# A Minibinder for a Bacterial MaoC-like Protein, Mutation by Mutation

Our target was a bacterial protein containing a MaoC-like domain. The site was a largely nonpolar patch of helices beside an exposed strand edge, with positively charged side chains off to one side.

The target sequence: MYWEEWDIGAEFESPARTVTEADIVAFAGLSGDYNPLHINEEHCKKTIFGSRIAHGPLVYAIAAGLLFQLHLYDDTLIAFLGFENLKFTKPVKPGDTIHARIKVLEKRETSNADRGVMKRQLQVLNQRGEVVQEGIQAFLLKRKPA

The starting binder, 75 residues long: SDWQLFPIADEDDDDDIDYFYVPRSMWAFALMAYAMASSNGGKLNDPEANGGKTRSEVMQEAFDRAAEFDRRRRQ

Co-folded model of the target and the binder:
């Protein structure tokens, strides 16, 4: 979708995916984050969580992969501009199923007439409809050819 | 090839685009690394916040680690 085609207030939803213990173990190895909250089930039984929980960054990576399946900017992305106000609002446990929901918040021009900025709200939801992660994603997108 | 150029810019300087050669299978992790560098109190565009490292250096180190992990996993 070219920058002009992103309508403010438009909403999109990704496919869903179950988060597994294998995902958490692999991410611990990748990241080096071996905090007991992610790897020690007996420790977690003594916490308010009651079980291991996914790393916040892992949940984001899974959500990003799910959003790529929508193919919304494959040919129009110039650059990723970052992420604002990223919040991990609820734990994600092995066996939870998550998907992403986005809403277009704003568009603005830059000094370059061939591109524009688009910002969208990200929400990651579990199988109970609860928001487990949220924030704002920013993109630099191509404008339609003249 | 499954390699792609992964582009990052600053909203306030959209002519300065950093490109990273990241396997297509790693793009979700690349976005995760970018988000973490931005939200972990780090200001990717401020070397003082990043221990004297530039945005490019911080992101290249994160991507190299991910690529090494992927290579070891395939062996």
């Amino acid at each position: 979708m070219y920058w002009e085609e992103w309508d403010i207030g438009a909403e999109f939803e990704s496919p869903a995916r179950t988060v597994t213990e294998a995902d958490i173990v692999a991410f611990a190895g990748l990241s080096g984050d071996y905090n007991p909250l992610h790897i020690n089930e007996e420790h977690c039984k003594k916490t308010i969580f009651g079980s291991r929980i996914a790393h916040g960054p892992l949940v984001y990576a899974i959500a990003a992969g799910l959003l790529f399946q929508l193919h919304l900017y494959d040919d129009t992305l110039i650059a990723f501009l970052g992420f604002e106000n990223l919040k991990f609002t609820k734990p994600v446990k092995p066996g939870d199923t998550i998907h992403a929901r986005i809403k277009v918040l704003e568009k603005r021009e830059t000094s370059n007439a061939d591109r524009g900025v688009m910002k969208r709200q990200l929400q990651v939801l579990n199988q109970r409809g609860e928001v487990v992660q949220e924030g704002i994603q920013a993109f630099l997108l191509k404008r339609k050819p003249a | 090839s499954d390699w792609q150029l992964f582009p990052i810019a600053d909203e306030d300087d959209d002519d300065d685009i950093d490109y990273f050669y990241v396997p297509r299978s790693m793009w979700a992790f690349a976005l995760m690394a970018y988000a973490m560098a931005s939200s972990n109190g780090g200001k990717l565009n401020d070397p003082e916040a990043n221990g004297g490292k530039t945005r490019s250096e911080v992101m290249q180190e994160a991507f190299d680690r991910a690529a090494e992990f992927d290579r070891r996993r395939r062996q």

All the structures and binding effects you will meet here were predicted by computation, and none was measured.

At the start, the binder's first strand and the following loop hydrogen-bonded to the backbone of target Phe80, and acidic residues in that loop reached target Arg108 and Arg115. The binder's first helix covered the nonpolar patch, while its second met target Leu30. In each round, a script mutated the running best, and the variant was compared against it.

## 1. Ile8Val/Ala28Asp/Met32Tyr/Tyr34Trp

Against the running best, Ile8Val/Ala28Asp/Met32Tyr/Tyr34Trp lost heavily on predicted affinity. Binder Met32 had packed against target Phe27, Pro57 and Ala61, and binder Tyr34 had lain along target Phe80 to Gly82. Binder Ile8 and Ala28 had made only glancing contact. The variant could not be placed reliably. A new charge and two bulkier side chains may have suited this nonpolar surface poorly, but we cannot separate their effects.

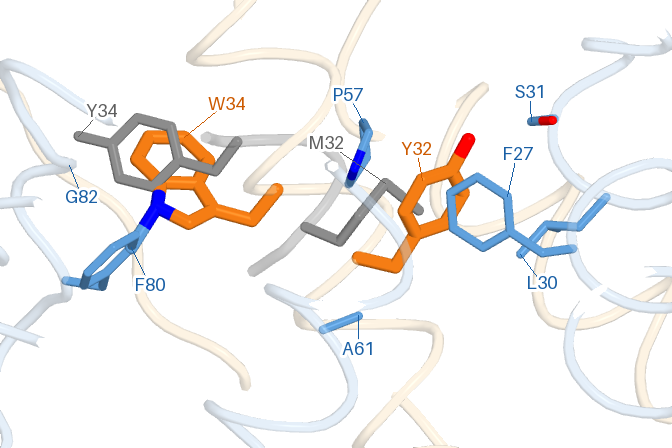
Met32Tyr and Tyr34Trp, with old side chains gray, new ones orange, and target residues including Phe27, Pro57 and Phe80 blue. These views use one predicted model apiece and draw its polar contacts as dashes; the text counts only contacts that most of the models share.

## 2. Ala28Pro

Next came Ala28Pro, and predicted affinity worsened sharply. Binder Ala28 had just grazed target Ala61, Ala64, Gly65 and Phe68, and with proline no dependable pose emerged. Such light contacts do not explain so large a loss.

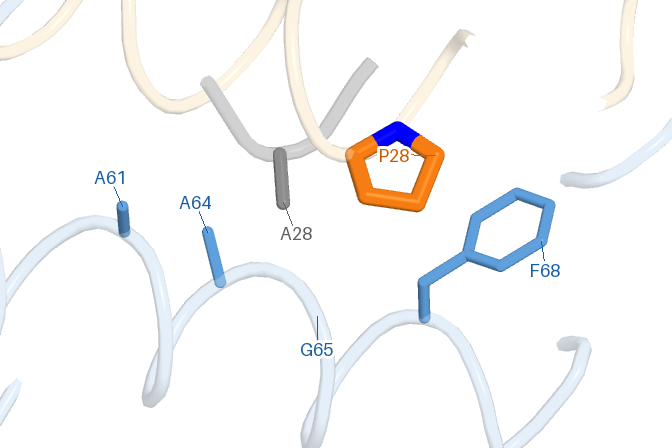
Ala28Pro beside target Ala61, Ala64, Gly65 and Phe68.

## 3. Asp14Pro

The predicted interface with Asp14Pro looked far worse than that of the running best. Binder Asp14 had hydrogen-bonded to target Thr110 and Asn112, made a backbone hydrogen bond with target Arg115, and rested against target Leu140. The variant's position was uncertain. Proline's side chain cannot hydrogen-bond, so in this background the loop may have lost an anchor without compensation.

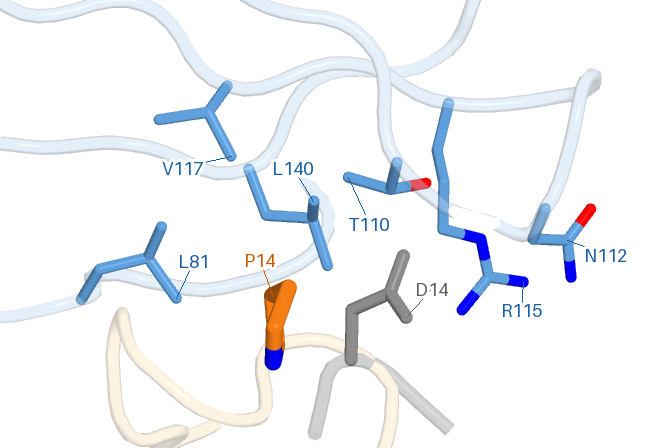
Asp14Pro with target residues including Thr110, Asn112, Arg115 and Leu140.

## 4. Asp14Gln

According to the structural model, Asp14Gln greatly decreased binding. No trustworthy pose showed whether the bonds to target Thr110 and Asn112 survived. Glutamine can hydrogen-bond, but it is neutral and longer than aspartate, which suggests that polarity alone was not enough here.

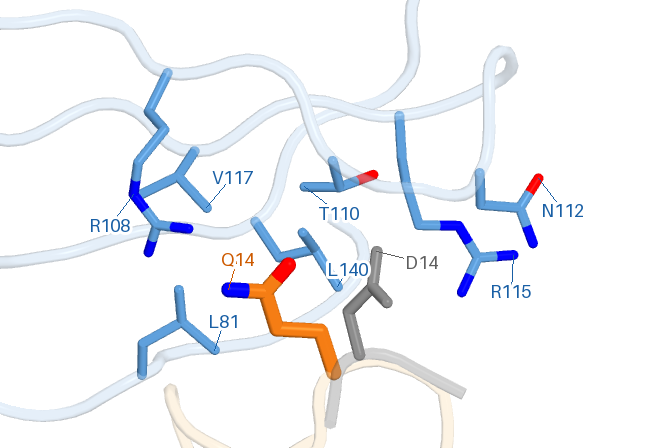
Asp14Gln with target residues including Arg108, Thr110, Asn112 and Arg115.

## 5. Pro7Val/Asp14Glu/Trp27Tyr/Phe69Trp

Predicted binding after Pro7Val/Asp14Glu/Trp27Tyr/Phe69Trp was far worse than that of the running best. Besides the loop, this altered three contact points: binder Pro7 on target Ile78 to Phe80, binder Trp27 on target Phe68 and Phe80, and binder Phe69 on target Ala26, Gly29 and Leu30. Each mutation kept the broad chemistry but changed the shape. The complex was left unresolved, and no one mutation can take the blame.

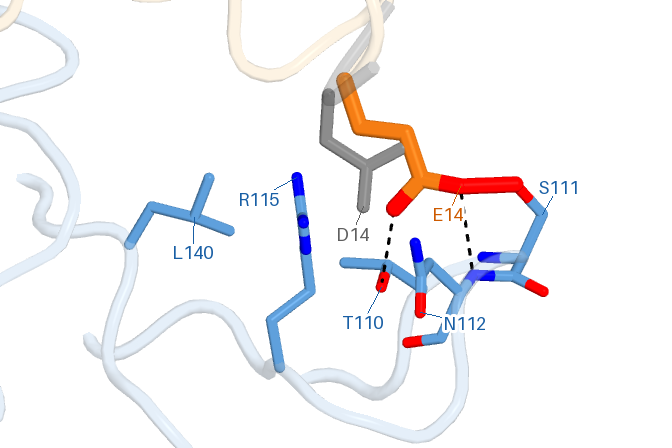
Asp14Glu near target Thr110, Ser111, Asn112, Arg115 and Leu140.

## 6. Ala9Val

Against the running best, Ala9Val lost by a wide margin on computed affinity. Binder Ala9 had shared a backbone hydrogen bond with target Phe80, and the variant found no clear placement. Valine could in principle make the same bond, so perhaps its branched side chain kept the backbones apart.

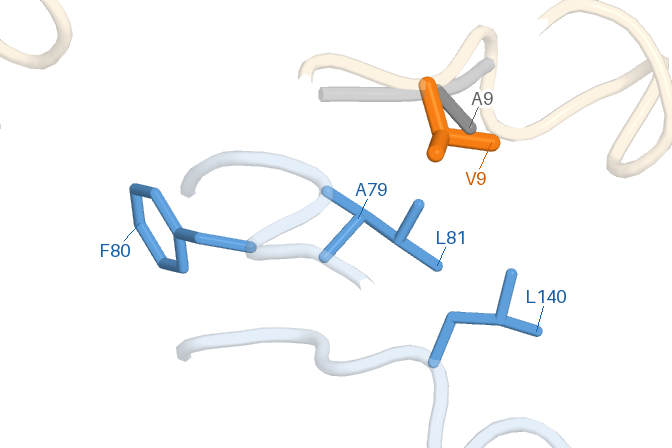
Ala9Val beside target Ala79, Phe80, Leu81 and Leu140.

## 7. Pro7Arg

With Pro7Arg, expected affinity worsened severely. Binder Pro7 had nestled against target Ile78, Ala79 and Phe80, bonding to the last through its backbone. Arginine left the binding geometry in doubt. A long, flexible, charged side chain was plausibly a poor substitute for a compact ring on this nonpolar stretch.

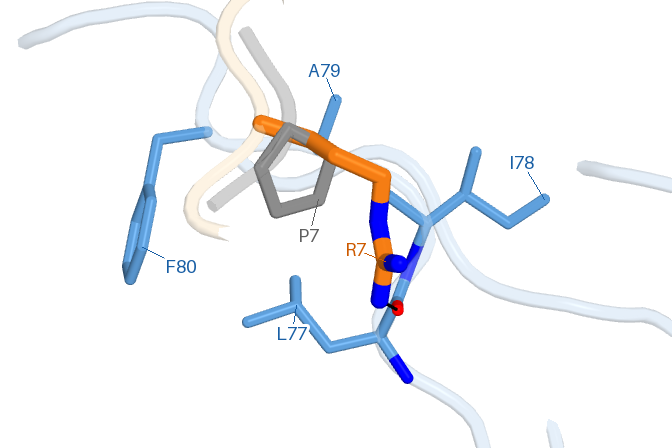
Pro7Arg alongside target Leu77, Ile78, Ala79 and Phe80.

## 8. Glu11Ala/Asp14Pro/Ala28Pro/Tyr34Phe

The predicted interface with Glu11Ala/Asp14Pro/Ala28Pro/Tyr34Phe came out better, and this variant replaced the start as the running best.

Take the loop first. Binder Glu11 had formed salt bridges with target Arg108 and Lys119, but had also sat near the like charge of target Glu84. Alanine gave up both the bridges and that repulsion, and made a backbone hydrogen bond with target Arg108. Binder Pro14 traded aspartate's hydrogen bonds for nonpolar contact with target Leu81, Val117 and Leu140.

In the helix, binder Pro28 packed against target Ala64, Gly65 and Phe68, which alanine had hardly reached. Binder Phe34 lost tyrosine's hydrogen bonds but stayed on target Phe80 to Gly82. Elsewhere, binder Ile17, Phe29 and Met32 gained contacts with target Ala79, Phe27 and Tyr60, respectively.

Remember that each proline, alone, had been a large predicted loss. Their effects apparently depended on the accompanying mutations, so the credit belongs to the four together.

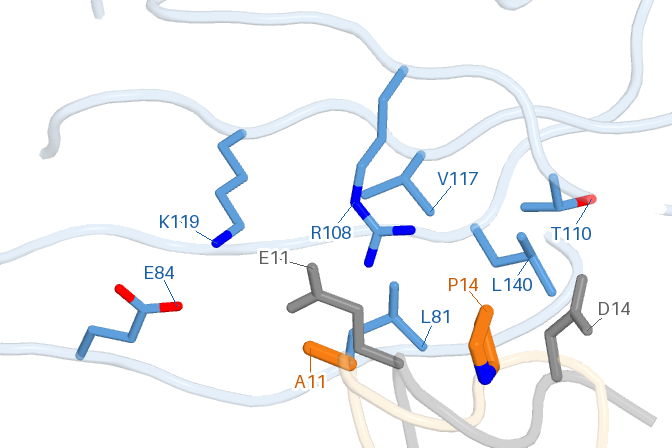
Asp14Pro and Glu11Ala with target residues including Leu81, Glu84, Arg108, Val117 and Leu140.

## 9. Phe6Ser

According to the model, Phe6Ser sharply decreased binding. Binder Phe6 had leaned on target Phe80, and with serine there was no convincing pose. A small polar side chain probably could not replace the ring's packing at the strand edge.

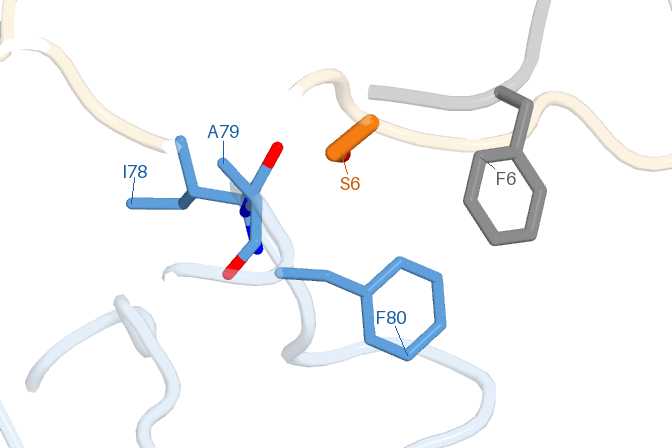
Phe6Ser, laid onto the earlier design's pose, near target Ile78, Ala79 and Phe80.

## 10. Asp70Phe

Computed binding after Asp70Phe was much worse than that of the running best. Binder Asp70, in the second helix, had touched target Leu30, and the variant could not be positioned with confidence. You might expect phenylalanine to suit a leucine neighbor. The ring may have been too bulky, but the contacts do not settle it.

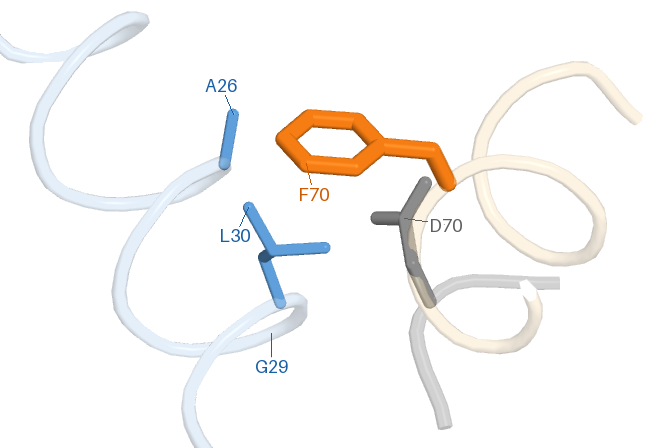
Asp70Phe, laid onto the earlier design's pose, near target Ala26, Gly29 and Leu30.

## 11. Ala67Lys

Against the running best, Ala67Lys roughly tied on predicted affinity. Neither side chain at this second-helix position kept steady contact with the target, which may be why the charge was tolerated. Binder Met36 picked up a contact with target Phe88, but the mutation was not carried forward.

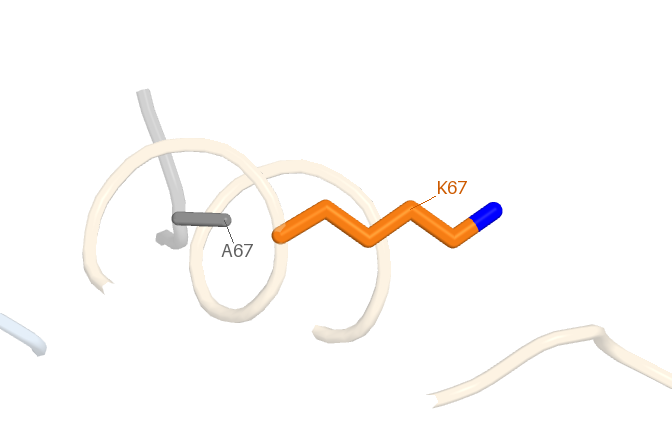
Ala67Lys, with no target residue close enough to be drawn.

## 12. Phe34Thr

Then came Phe34Thr, and modelled affinity worsened greatly. Binder Phe34 had covered target Phe80, Leu81 and Gly82, whereas threonine gave no reliable complex. Both tyrosine and phenylalanine had packed there, suggesting that a ring of that size suited the open surface over the glycine and that threonine was too short.

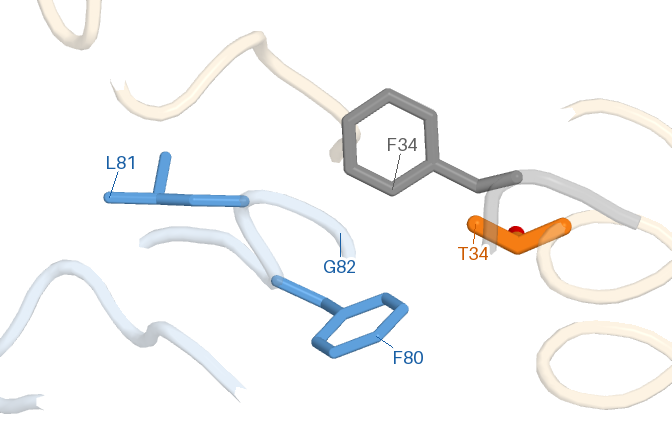
Phe34Thr beside target Phe80, Leu81 and Gly82.

## 13. Ser56Arg

The computed interface with Ser56Arg was better than that of the running best, and the mutation was kept. Neither serine nor arginine made lasting contact with the target from this spot in the second helix. Further along, binder Phe69 regained its starting contact with target Ala26. The effect may have been indirect, since no contact of the arginine accounts for it.

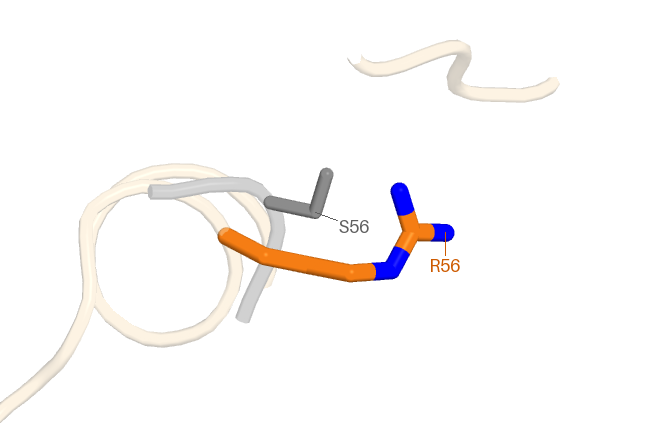
Ser56Arg, with no target residue near enough to appear.

## 14. Asp15Ala

In the structural model, Asp15Ala decreased binding drastically. Binder Asp15 had formed a salt bridge with target Arg115, and the variant's placement was unclear. With binder positions 11 and 14 no longer acidic, this may have been the loop's last charged anchor.

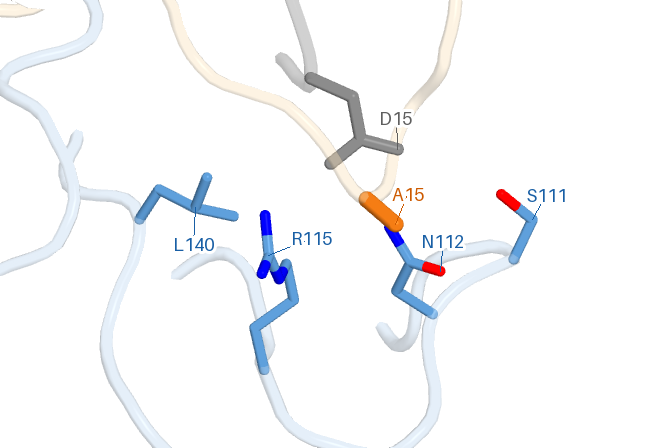
Asp15Ala, laid onto the earlier design's pose, near target Ser111, Asn112, Arg115 and Leu140.

## 15. Ala66Ile

Predicted binding after Ala66Ile was better than that of the running best, so this mutation was carried forward too. Both side chains only brushed target Leu30, leaving the gain unexplained by the contacts. The larger nonpolar group might have steadied the binder's second helix.

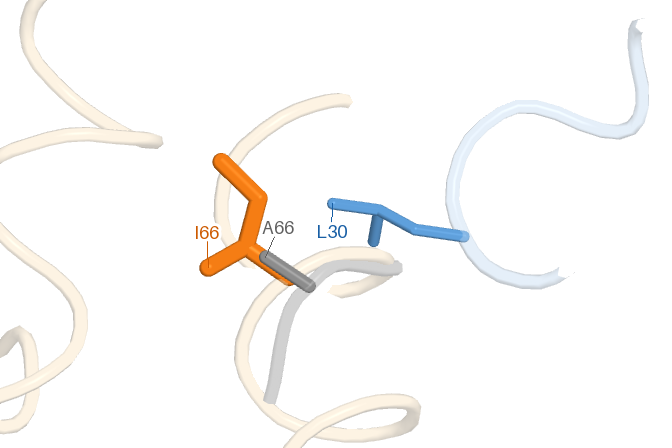
Ala66Ile near target Leu30.

## 16. Phe29Gly/Phe34Tyr/Ala35Ser/Met36Glu

Against the running best, Phe29Gly/Phe34Tyr/Ala35Ser/Met36Glu lost badly on expected affinity. Binder Phe29 had contacted target Phe27, Leu30 and Ala61; binder Ala35, target Tyr60 and Phe83; and binder Met36, target Pro57, Leu86 and Phe88. No credible pose remained. Removing a ring and adding polarity and charge probably spoiled this nonpolar face. Tyrosine at binder position 34 had fitted the target strand in the starting design, but its share here is unknown.

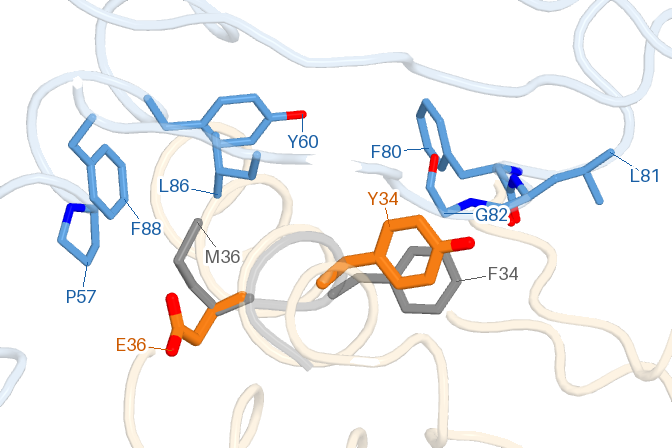
Phe34Tyr and Met36Glu, laid onto the earlier design's pose, with target residues including Pro57, Phe80, Leu86 and Phe88.

## 17. Ala9Ile/Asp15Thr/Ile17Ser/Phe69Tyr

With Ala9Ile/Asp15Thr/Ile17Ser/Phe69Tyr, predicted affinity worsened steeply. Two mutations echoed earlier losses, adding a branched side chain at the backbone bond to target Phe80 and removing the charge that paired with target Arg115. The others added polarity where binder Ile17 had met target Ala79 and binder Phe69 had met target Ala26, Gly29 and Leu30. The pose was indeterminate, and any of the four could have contributed.

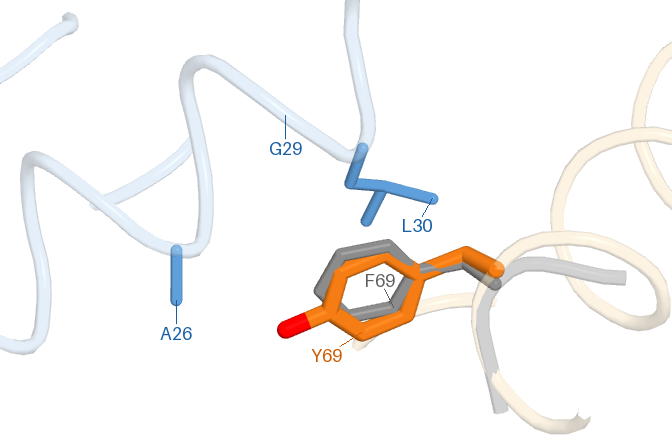
Phe69Tyr, laid onto the earlier design's pose, near target Ala26, Gly29 and Leu30.

## What this target wants

The best design overall came from round 15 and carried Glu11Ala/Asp14Pro/Ala28Pro/Tyr34Phe/Ser56Arg/Ala66Ile. It was predicted to bind far better than the start, with a confidently modelled interface.

Its sequence: SDWQLFPIADADDPDDIDYFYVPRSMWPFALMAFAMASSNGGKLNDPEANGGKTRREVMQEAFDRIAEFDRRRRQ

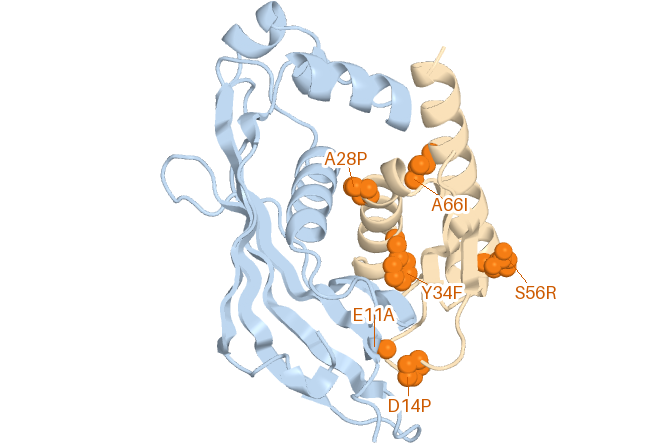
The whole final complex, with the target pale blue, the binder pale orange, and side chains that differ from the start as orange spheres.

So what did the predictions favor? First, a close fit at the strand edge around target Phe80. The binder supplied an aromatic ring at position 6, with compact Pro7 and Ala9 making backbone hydrogen bonds. Binder Ser38 added a hydrogen bond to the backbone of target Phe83.

Second, they favored a nonpolar helical face. Binder Trp27, Pro28, Phe29, Leu31, Met32, Ala35 and Met36 covered the central patch, with binder Phe34 over target Gly82 and binder Phe69 against target Leu30. Many of these were never varied alone, so their individual importance is inferred from contacts.

Third, they favored a binder loop that kept Asp15 paired with target Arg115. Nonpolar residues at binder positions 11 and 14 were favored as a package with binder Pro28 and Phe34. Binder Arg56 and Ile66 also helped, for reasons that stayed unclear.

The predictions argued against shrinking the binder's rings at positions 6 and 34, or placing arginine at 7, a branched side chain at 9 or phenylalanine at 70. They also disfavored removing the charge at 15 and, judging from combined mutations, bringing charge onto the nonpolar face.